# Fitting a nanobody to an HD domain protein

Target, an HD domain-containing protein from Vagococcus: MKAYLTTDVTGDLKQDITELLVAYQYSNVASHSIQVAEEAERLCIRYGLPKEWGYTAGLLHDISVIIPNEERVALCQSYQMVVCEAEKKIPMILHQRLSKLMAVECFQIENKEITGAIECHTTLRANPTTLDLILFIADKIQWDQADSPPYLAGLLLALETSLESAALYFINWMFAQGVLVKHTWAVEAQLWLEHKFV

Starting nanobody: QVQLQESGGGLVQPGGSLRLSCAASGRIGGNQFMSWFRQAPGKEREFVATADWGDGFTFYADSVQGRFTVSRDNAKNTVYLQMNSLKPEDTAVYYCAINRMFDLLQPGAYWGQGTQVTVSS

Predicted structure:
């Protein structure tokens, strides 16, 4: 994991991740990560969590993009991780689990609420924590394309009700668009969220 | 605001080849994907191929694996789709899209007007 670090880890997390991502020519990912960090910080304040939990999770959630896609399955297996069929077919999904590993090993994040949220920020999971929901939603609000996301108005309307309503809205929207492979965690999250409203 | 322009479509005989281009007017970065989709008359839009803009990783629909090759030119903000061994079932309008969730079958982002590919004897 540390072999991918081409810049110093000084303890100034925003600067550290920015310099690393820029060194890999991923300045857009650095900008996106900062925007997600700021959104997650706002949601933490709104929902009664320490704001630095959202900020830290947001900064680190995509850090593993520096790991080439073709290396991700083998790297996860070297950590004795079970890689599911969806992840083997589409190794891009592994960025959430690899970003959690980088947060722990490279940036010494010990707070399991933060690292747990990073681990499922793309797919969510069943029985999500409040921070899991916040990071998932912040990442969908802070879309890294020039136009507003097509789901944004509906997501924000659902968010007026609850974090869980917003998360379910997005997962339903995503599956209605059709996906190449449904990740088990996203399916389990959908079922868990649906049961919560019964 | 990113604008996408597809080009290079045309009429070709079965077994022939064609190369499509998609130029983007805005900046594309890592963790973003330039993807090709197609839609035949009376059918739903389907995924064809994608390239990860960051590391150049490529992924293909089963129906085109081994026949189509996607490539990119980062300096020109352009993705290419080289289509070989074309079959009548490849006849469709081909669309380019940019998305961050490349696994969506209908991306929510910009896509252009498309370019017609017709494979007929």
């Amino acid at each position: 994991m540390k072999a991918y670090l081409t810049t110093d880890v000084t303890g100034d997390l925003k600067q550290d991740i920015t310099e690393l991502l820029v060194a890999y020519q991923y300045s857009n990912v650095a900008s996106h990560s900062i925007q997600v960090a700021e959104e997650a910080e706002r949601l933490c304040i709104r929902y009664g969590l320490p704001k630095e939990w959202g900020y830290t999770a947001g900064l680190l959630h995509d850090i593993s993009v520096i790991i080439p896609n073709e290396e991700r399955v083998a790297l996860c297996q070297s950590y004795q991780m079970v890689v599911c069929e969806a992840e083997k077919k589409i190794p891009m999904i592994l960025h959430q689990r690899l970003s959690k590993l980088m947060a722990v090993e490279c940036f010494q994040i010990e707070n399991k609420e933060i690292t747990g949220a990073i681990e499922c920020h793309t797919t969510l999971r069943a029985n999500p924590t409040t921070l899991d929901l916040i990071l998932f939603i912040a990442d969908k609000i802070q879309w890294d394309q020039a136009d507003s996301p097509p789901y944004l108005a509906g997501l924000l309307l659902a968010l007026e009700t609850s974090l869980e309503s917003a998360a379910l809205y997005f997962i339903n929207w995503m599956f209605a668009q059709g996906v190449l492979v449904k990740h088990t965690w996203a399916v389990e999250a959908q079922l868990w969220l649906e049961h919560k409203f019964v | 605001q990113v604008q996408l322009q597809e080009s290079g479509g045309g009429l070709v005989q079965p077994g022939g080849s064609l190369r499509l281009s998609c130029a983007a007017s805005g900046r594309i970065g890592g963790n973003q994907f330039m993807s090709w989709f197609r839609q035949a008359p009376g059918k739903e839009r389907e995924f064809v191929a994608t390239a990860d803009w960051g590391d150049g990783f490529t992924f293909y629909a089963d129906s085109v694996q081994g026949r189509f090759t996607v490539s990119r030119d980062n300096a020109k903000n352009t993705v290419y789709l080289q289509m070989n061994s074309l079959k009548p079932e490849d006849t469709a309008v081909y669309y380019c899209a940019i998305n961050r969730m490349f696994d969506l079958l209908q991306p929510g982002a910009y896509w252009g007007q498309g370019t017609q590919v017709t494979v007929s004897s």

The site combines helical residues of the target, including N69, M92 and W173, with loop segments around Y26, D144 and L180. All structures and changes in binding here are computed, not measured.

Numbering runs sequentially along each chain rather than following an antibody scheme, and residues are the nanobody's unless marked as the target's. Each variant is built on and compared with the current lead, initially the starting nanobody, and replaces it only by improving on it.

## Across the three CDR loops

What does F57E/F59W/G108K/A109G do in CDR2 and CDR3?

Prediction: It is computed to be strongly unfavorable. F57 originally lies against target N69, E70, P91 and M92, and F59 against target K89 and L180. The variant cannot be placed reliably, so its contacts offer no explanation.

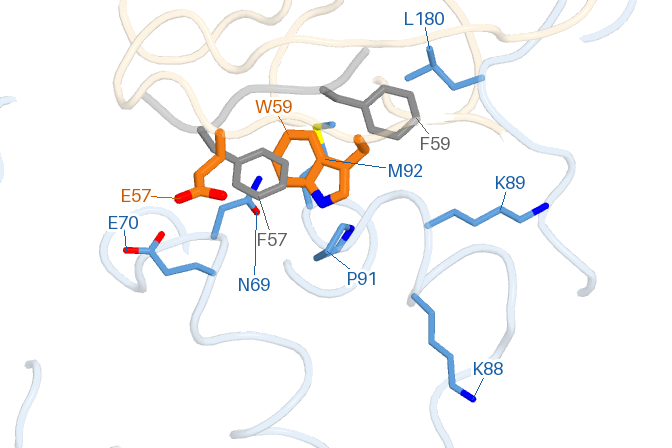
F59W and F57E near target N69, P91 and L180, with old side chains gray, new ones orange and target residues blue. Only one of the repeated predictions is pictured each time, with dashes for its possible hydrogen bonds; only those that persist from model to model count as bonds in the text.

How does G30K/F33Y/F57W, in CDR1 and CDR2, fare?

Prediction: It is expected to hurt. The nanobody shifts, and W57 meets target I90 and M92 instead of the broader patch under F57. Position 30 trades a backbone hydrogen bond to target N28 for contact with target Y26, while Y33 still touches target M92.

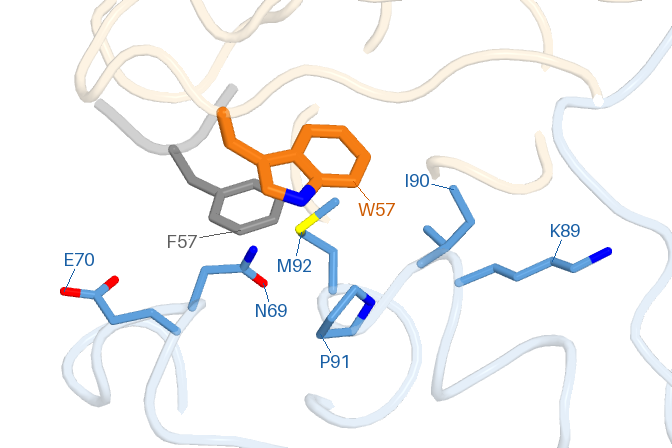
F57W beside target N69, I90, P91 and M92.

What about G29F/F57W/D103W, one substitution per loop?

Prediction: The combination is computed to be favorable and becomes the current lead. F29 settles against target N28, and W57 against target N69 and P91. W103 keeps the backbone hydrogen bond to target L180 and adds packing on target M92 and L180. Extra nonpolar contact plausibly contributes, though the credit is shared.

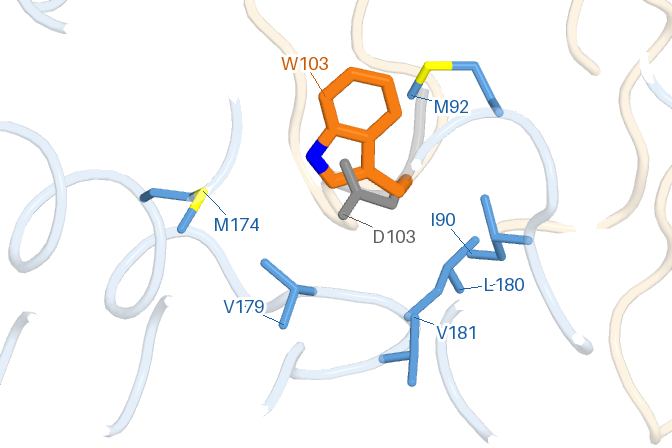
D103W among target M92, V179 and L180.

What happens with G30K alone?

Prediction: This CDR1 substitution is expected to hurt. Lysine reaches target Q25 and Y26 and hydrogen-bonds to the backbone of target Y24. However, glycine's bond to target N28 disappears, as does N31's packing on target V65, perhaps outweighing the gains.

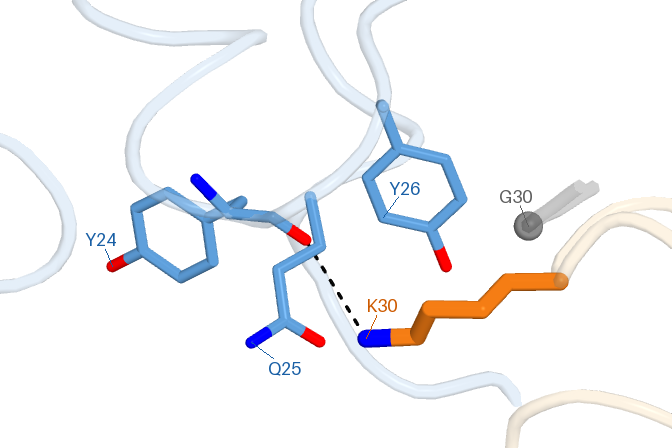
G30K beside target Y24, Q25 and Y26.

How does D52S/F102P affect CDR2 and CDR3?

Prediction: The pair is expected to help and is carried forward. S52 gives up a hydrogen bond to target N69, and P102 touches target M92 where F102 touched target I90 and L180. In CDR1, N31 leaves target V65 and takes over from G30 in bonding to target N28. Proline may stiffen CDR3 usefully, but neither substitution is tested alone.

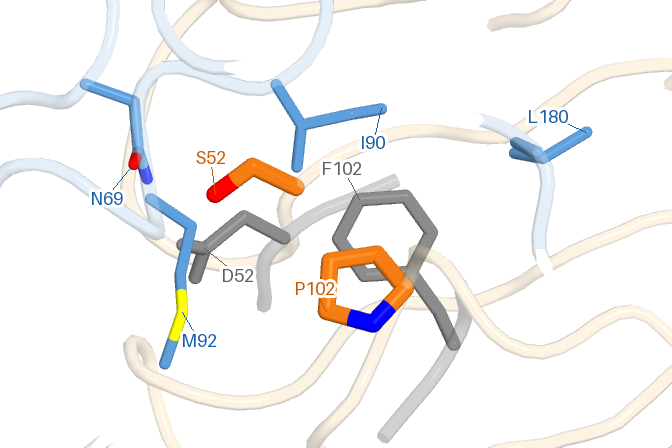
F102P and D52S with target N69, I90, M92 and L180.

## CDR2 and the middle of CDR3

What follows from D55E/F59Q in CDR2?

Prediction: It is computed to be unfavorable. D55 hydrogen-bonds to both the backbone and side chain of target N69, whereas the longer glutamate merely grazes target E70. Q59 retains contact with target K89 and L180. Aspartate's reach may suit this spot, despite the nearby negative charge.

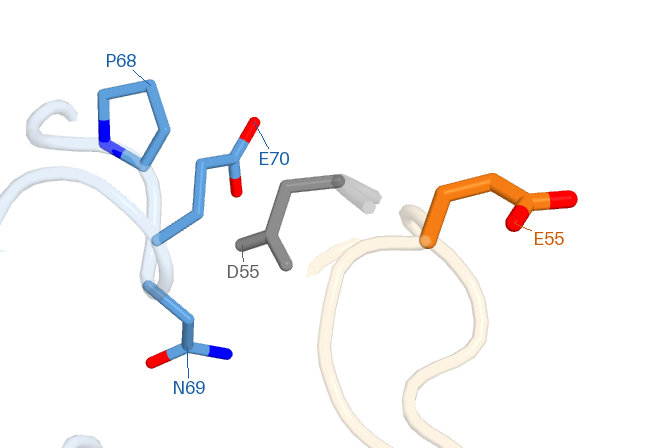
D55E beside target P68, N69 and E70.

What is the effect of W103D, restoring the starting residue?

Prediction: The reversal is expected to hurt. The backbone bond to target L180 survives, but packing on target M92, I93 and T122 goes. This single substitution suggests that the large ring matters, as befits mostly nonpolar surroundings.

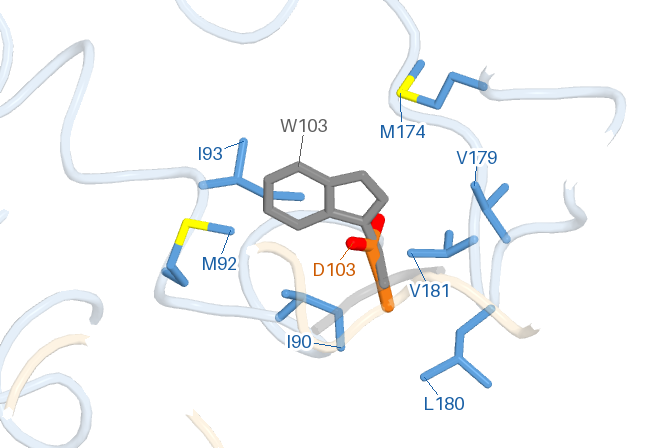
W103D among target M92, I93 and L180.

How does W57M compare?

Prediction: It is expected to hurt badly. Tryptophan covers target N69, I90 and P91, while methionine reaches only target M92. D55 also loses its packing on target P68 and N69, so the ring may help seat the whole loop.

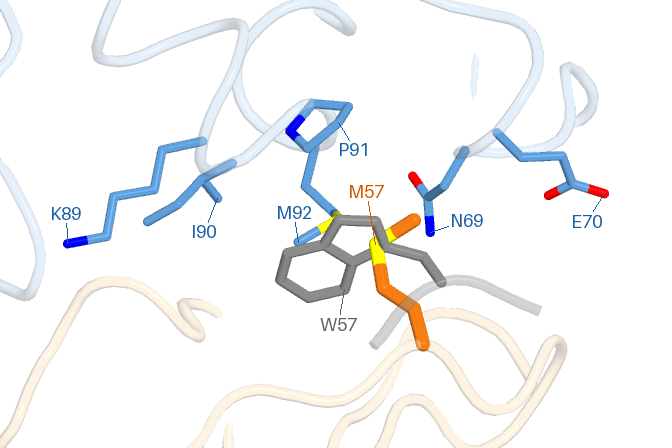
W57M near target N69, I90, P91 and M92.

What does N31G/W103D do in CDR1 and CDR3?

Prediction: It is computed to be highly unfavorable. Glycine gives up N31's packing on target Y26 and V29 and its hydrogen bond to target N28. The pose moves, and D103 loses even the backbone bond to target L180. Weakening two loops together probably unsettles the fit.

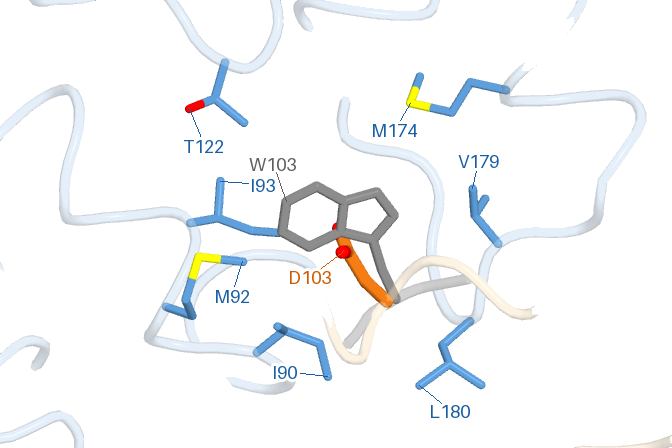
W103D near target M92, I93, T122 and L180.

And W57N?

Prediction: This substitution is computed to be strongly unfavorable. Asparagine only brushes target N69, leaving target I90 and P91, and D55 loses both hydrogen bonds. Like methionine, it seems unable to replace a broad ring.

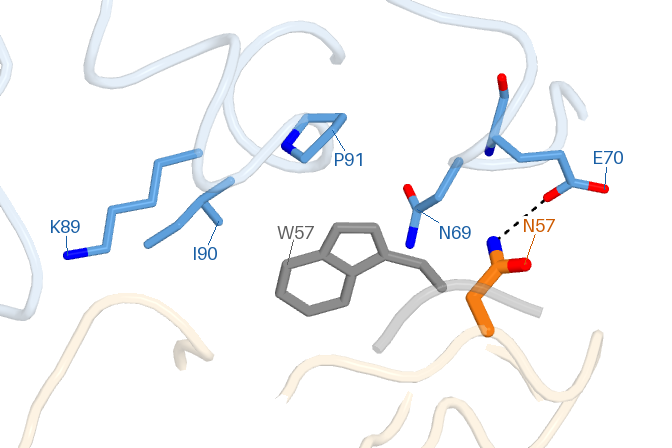
W57N near target N69, I90 and P91.

How does D55W/R100L/P102L/W103F fare?

Prediction: The set is expected to hurt considerably. L100 cannot keep arginine's salt bridge to target D144, W55 loses the hydrogen bonds to target N69, and F103 lacks the backbone bond to target L180. New contacts, including W55 with target Y26 and L102 with target H95, apparently do not compensate.

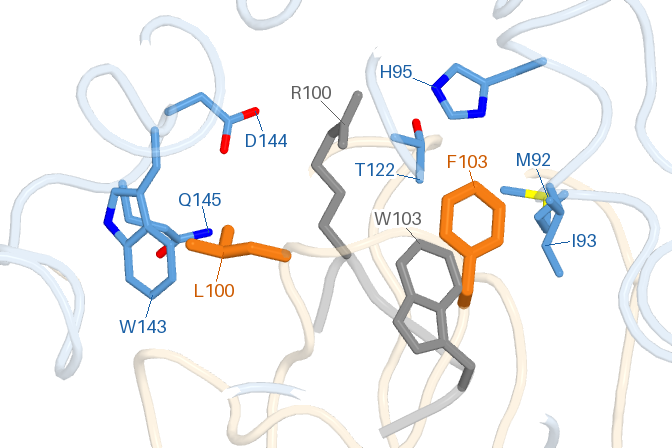
W103F and R100L with target I93, T122, D144 and Q145.

What does F59W do by itself?

Prediction: It is computed to be very unfavorable. Both rings touch target K89 and L180, and only G56's backbone bond to target E70 is lost. These contacts do not explain so large an effect.

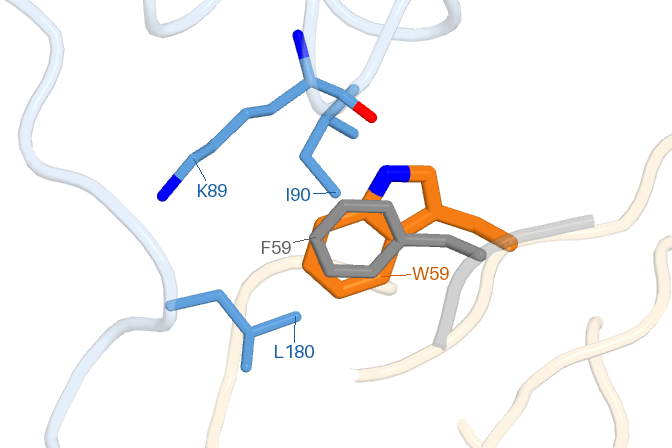
F59W beside target K89, I90 and L180.

What about S52N/A109S?

Prediction: The pair is computed to be roughly neutral, so the current lead stays. Either residue at 52 only skims target N69, and neither at 109 makes lasting contact. G56's bond to target E70 is lost here too, suggesting it is dispensable.

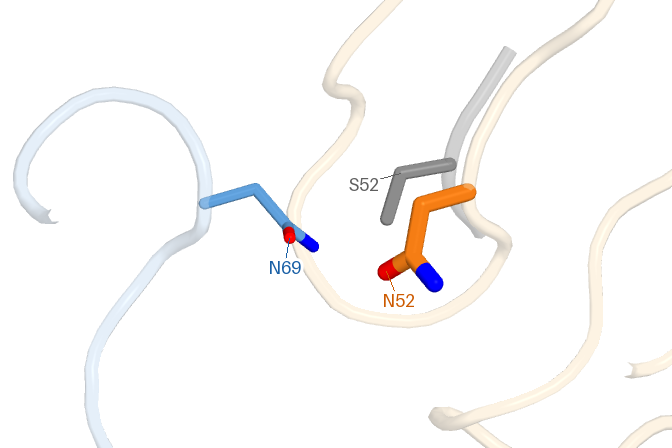
S52N beside target N69.

## CDR1, CDR3 and their neighbors

How does G30K fare with S52 and P102 in place?

Prediction: Here it is expected to help, and it joins the current lead. Lysine again bonds to the backbone of target Y24 and lies along target Q25 and Y26. The contacts with target N28 and V65 that it displaced earlier are already gone, which may explain the opposite outcome.

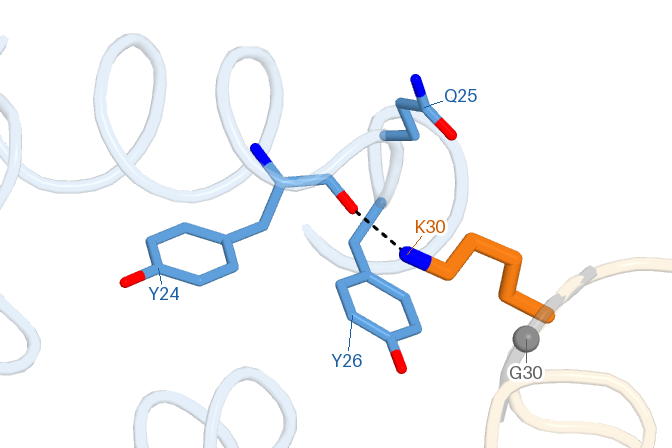
G30K with target Y24, Q25 and Y26.

What does R100K/P102D/W103Y/L105V do to CDR3?

Prediction: It is computed to be unfavorable. K100 preserves the salt bridge to target D144, but D102 sits near the acidic target D62 and D139, where repulsion is likely. Y103 loses nearly all of tryptophan's contacts, and V105 loses the backbone bond to target G178.

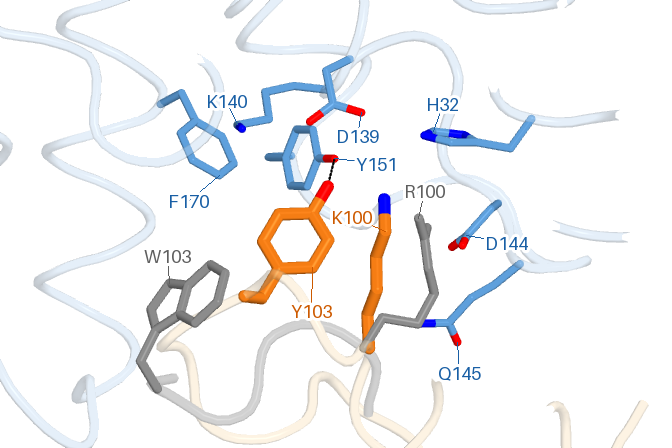
W103Y and R100K near target D139, D144 and F170, with the old nanobody laid onto the new pose.

What follows from F33Y/M34V/M101N/L104I?

Prediction: The set is computed to be favorable and becomes the current lead. Y33 trades packing on target M92 for a hydrogen bond to target N69, and I104 touches target M174 as well as target W173. N101 leaves target W143, which R100 now covers, and position 34 still has no steady contact. No single substitution can be credited.

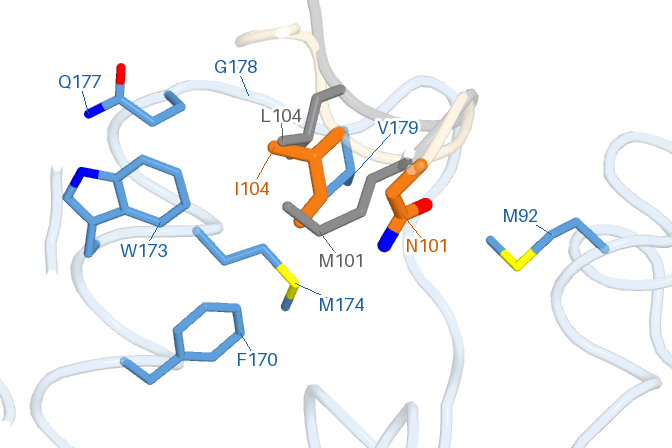
L104I and M101N near target M92, W173 and M174.

How does N31G/D55G/Y110R compare?

Prediction: It is expected to hurt. R110 forms a salt bridge with target D147, which tyrosine only grazed. The glycines, however, remove hydrogen bonds to target N28, D144 and N69, probably the greater loss.

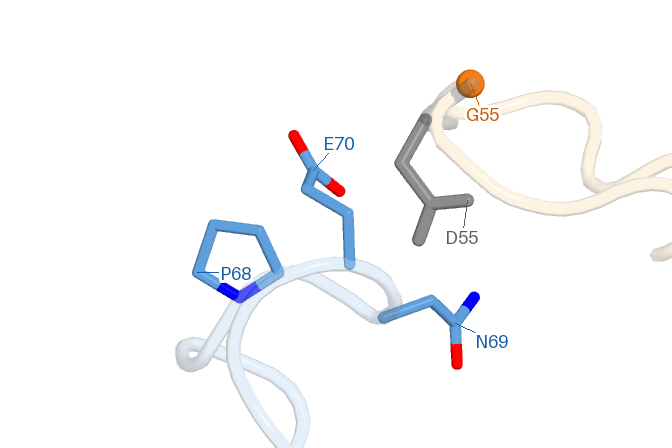
D55G beside target P68, N69 and E70.

## What the target wants

The best design carries G29F/G30K/F33Y/M34V/D52S/F57W/M101N/F102P/D103W/L104I. It is predicted to bind far better than the start, with a confidently modelled interface.

Its sequence: QVQLQESGGGLVQPGGSLRLSCAASGRIFKNQYVSWFRQAPGKEREFVATASWGDGWTFYADSVQGRFTVSRDNAKNTVYLQMNSLKPEDTAVYYCAINRNPWILQPGAYWGQGTQVTVSS

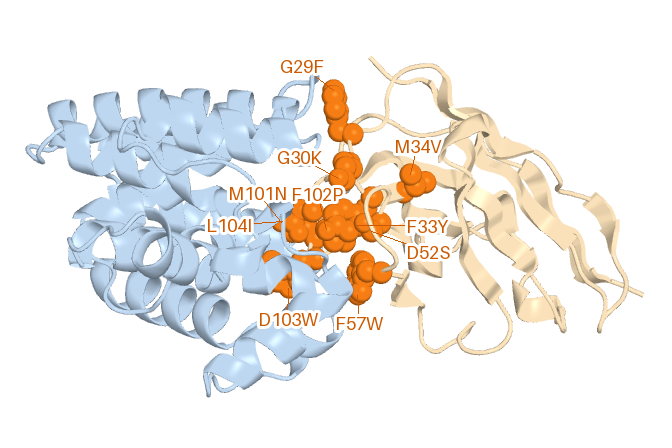
The whole final complex, with the target pale blue, the nanobody pale orange and side chains that differ from the start as orange spheres.

The predictions favor tryptophan at 57, across target N69, I90 and P91, and at 103, against target I93, T122, M174 and V179. Position 59, over target K89 and L180, prefers phenylalanine to tryptophan. Lysine at 30 is favored near target Y24 and Y26, but only once S52 and P102 are present.

Evidence from combined substitutions also favors hydrogen-bonding side chains at N31, facing target N28, and at Y33 and D55, facing target N69. It points to a positive charge at 100 for target D144, and to aliphatic residues at 104 and 105 along target W173 and V179, with backbone bonds to target G178 and L180 intact.

Avoid methionine or asparagine at 57, aspartate at 103 and tryptophan at 59. Glycine at 31 or 55 and a negative charge at 102 also look risky, though they appear only alongside other substitutions.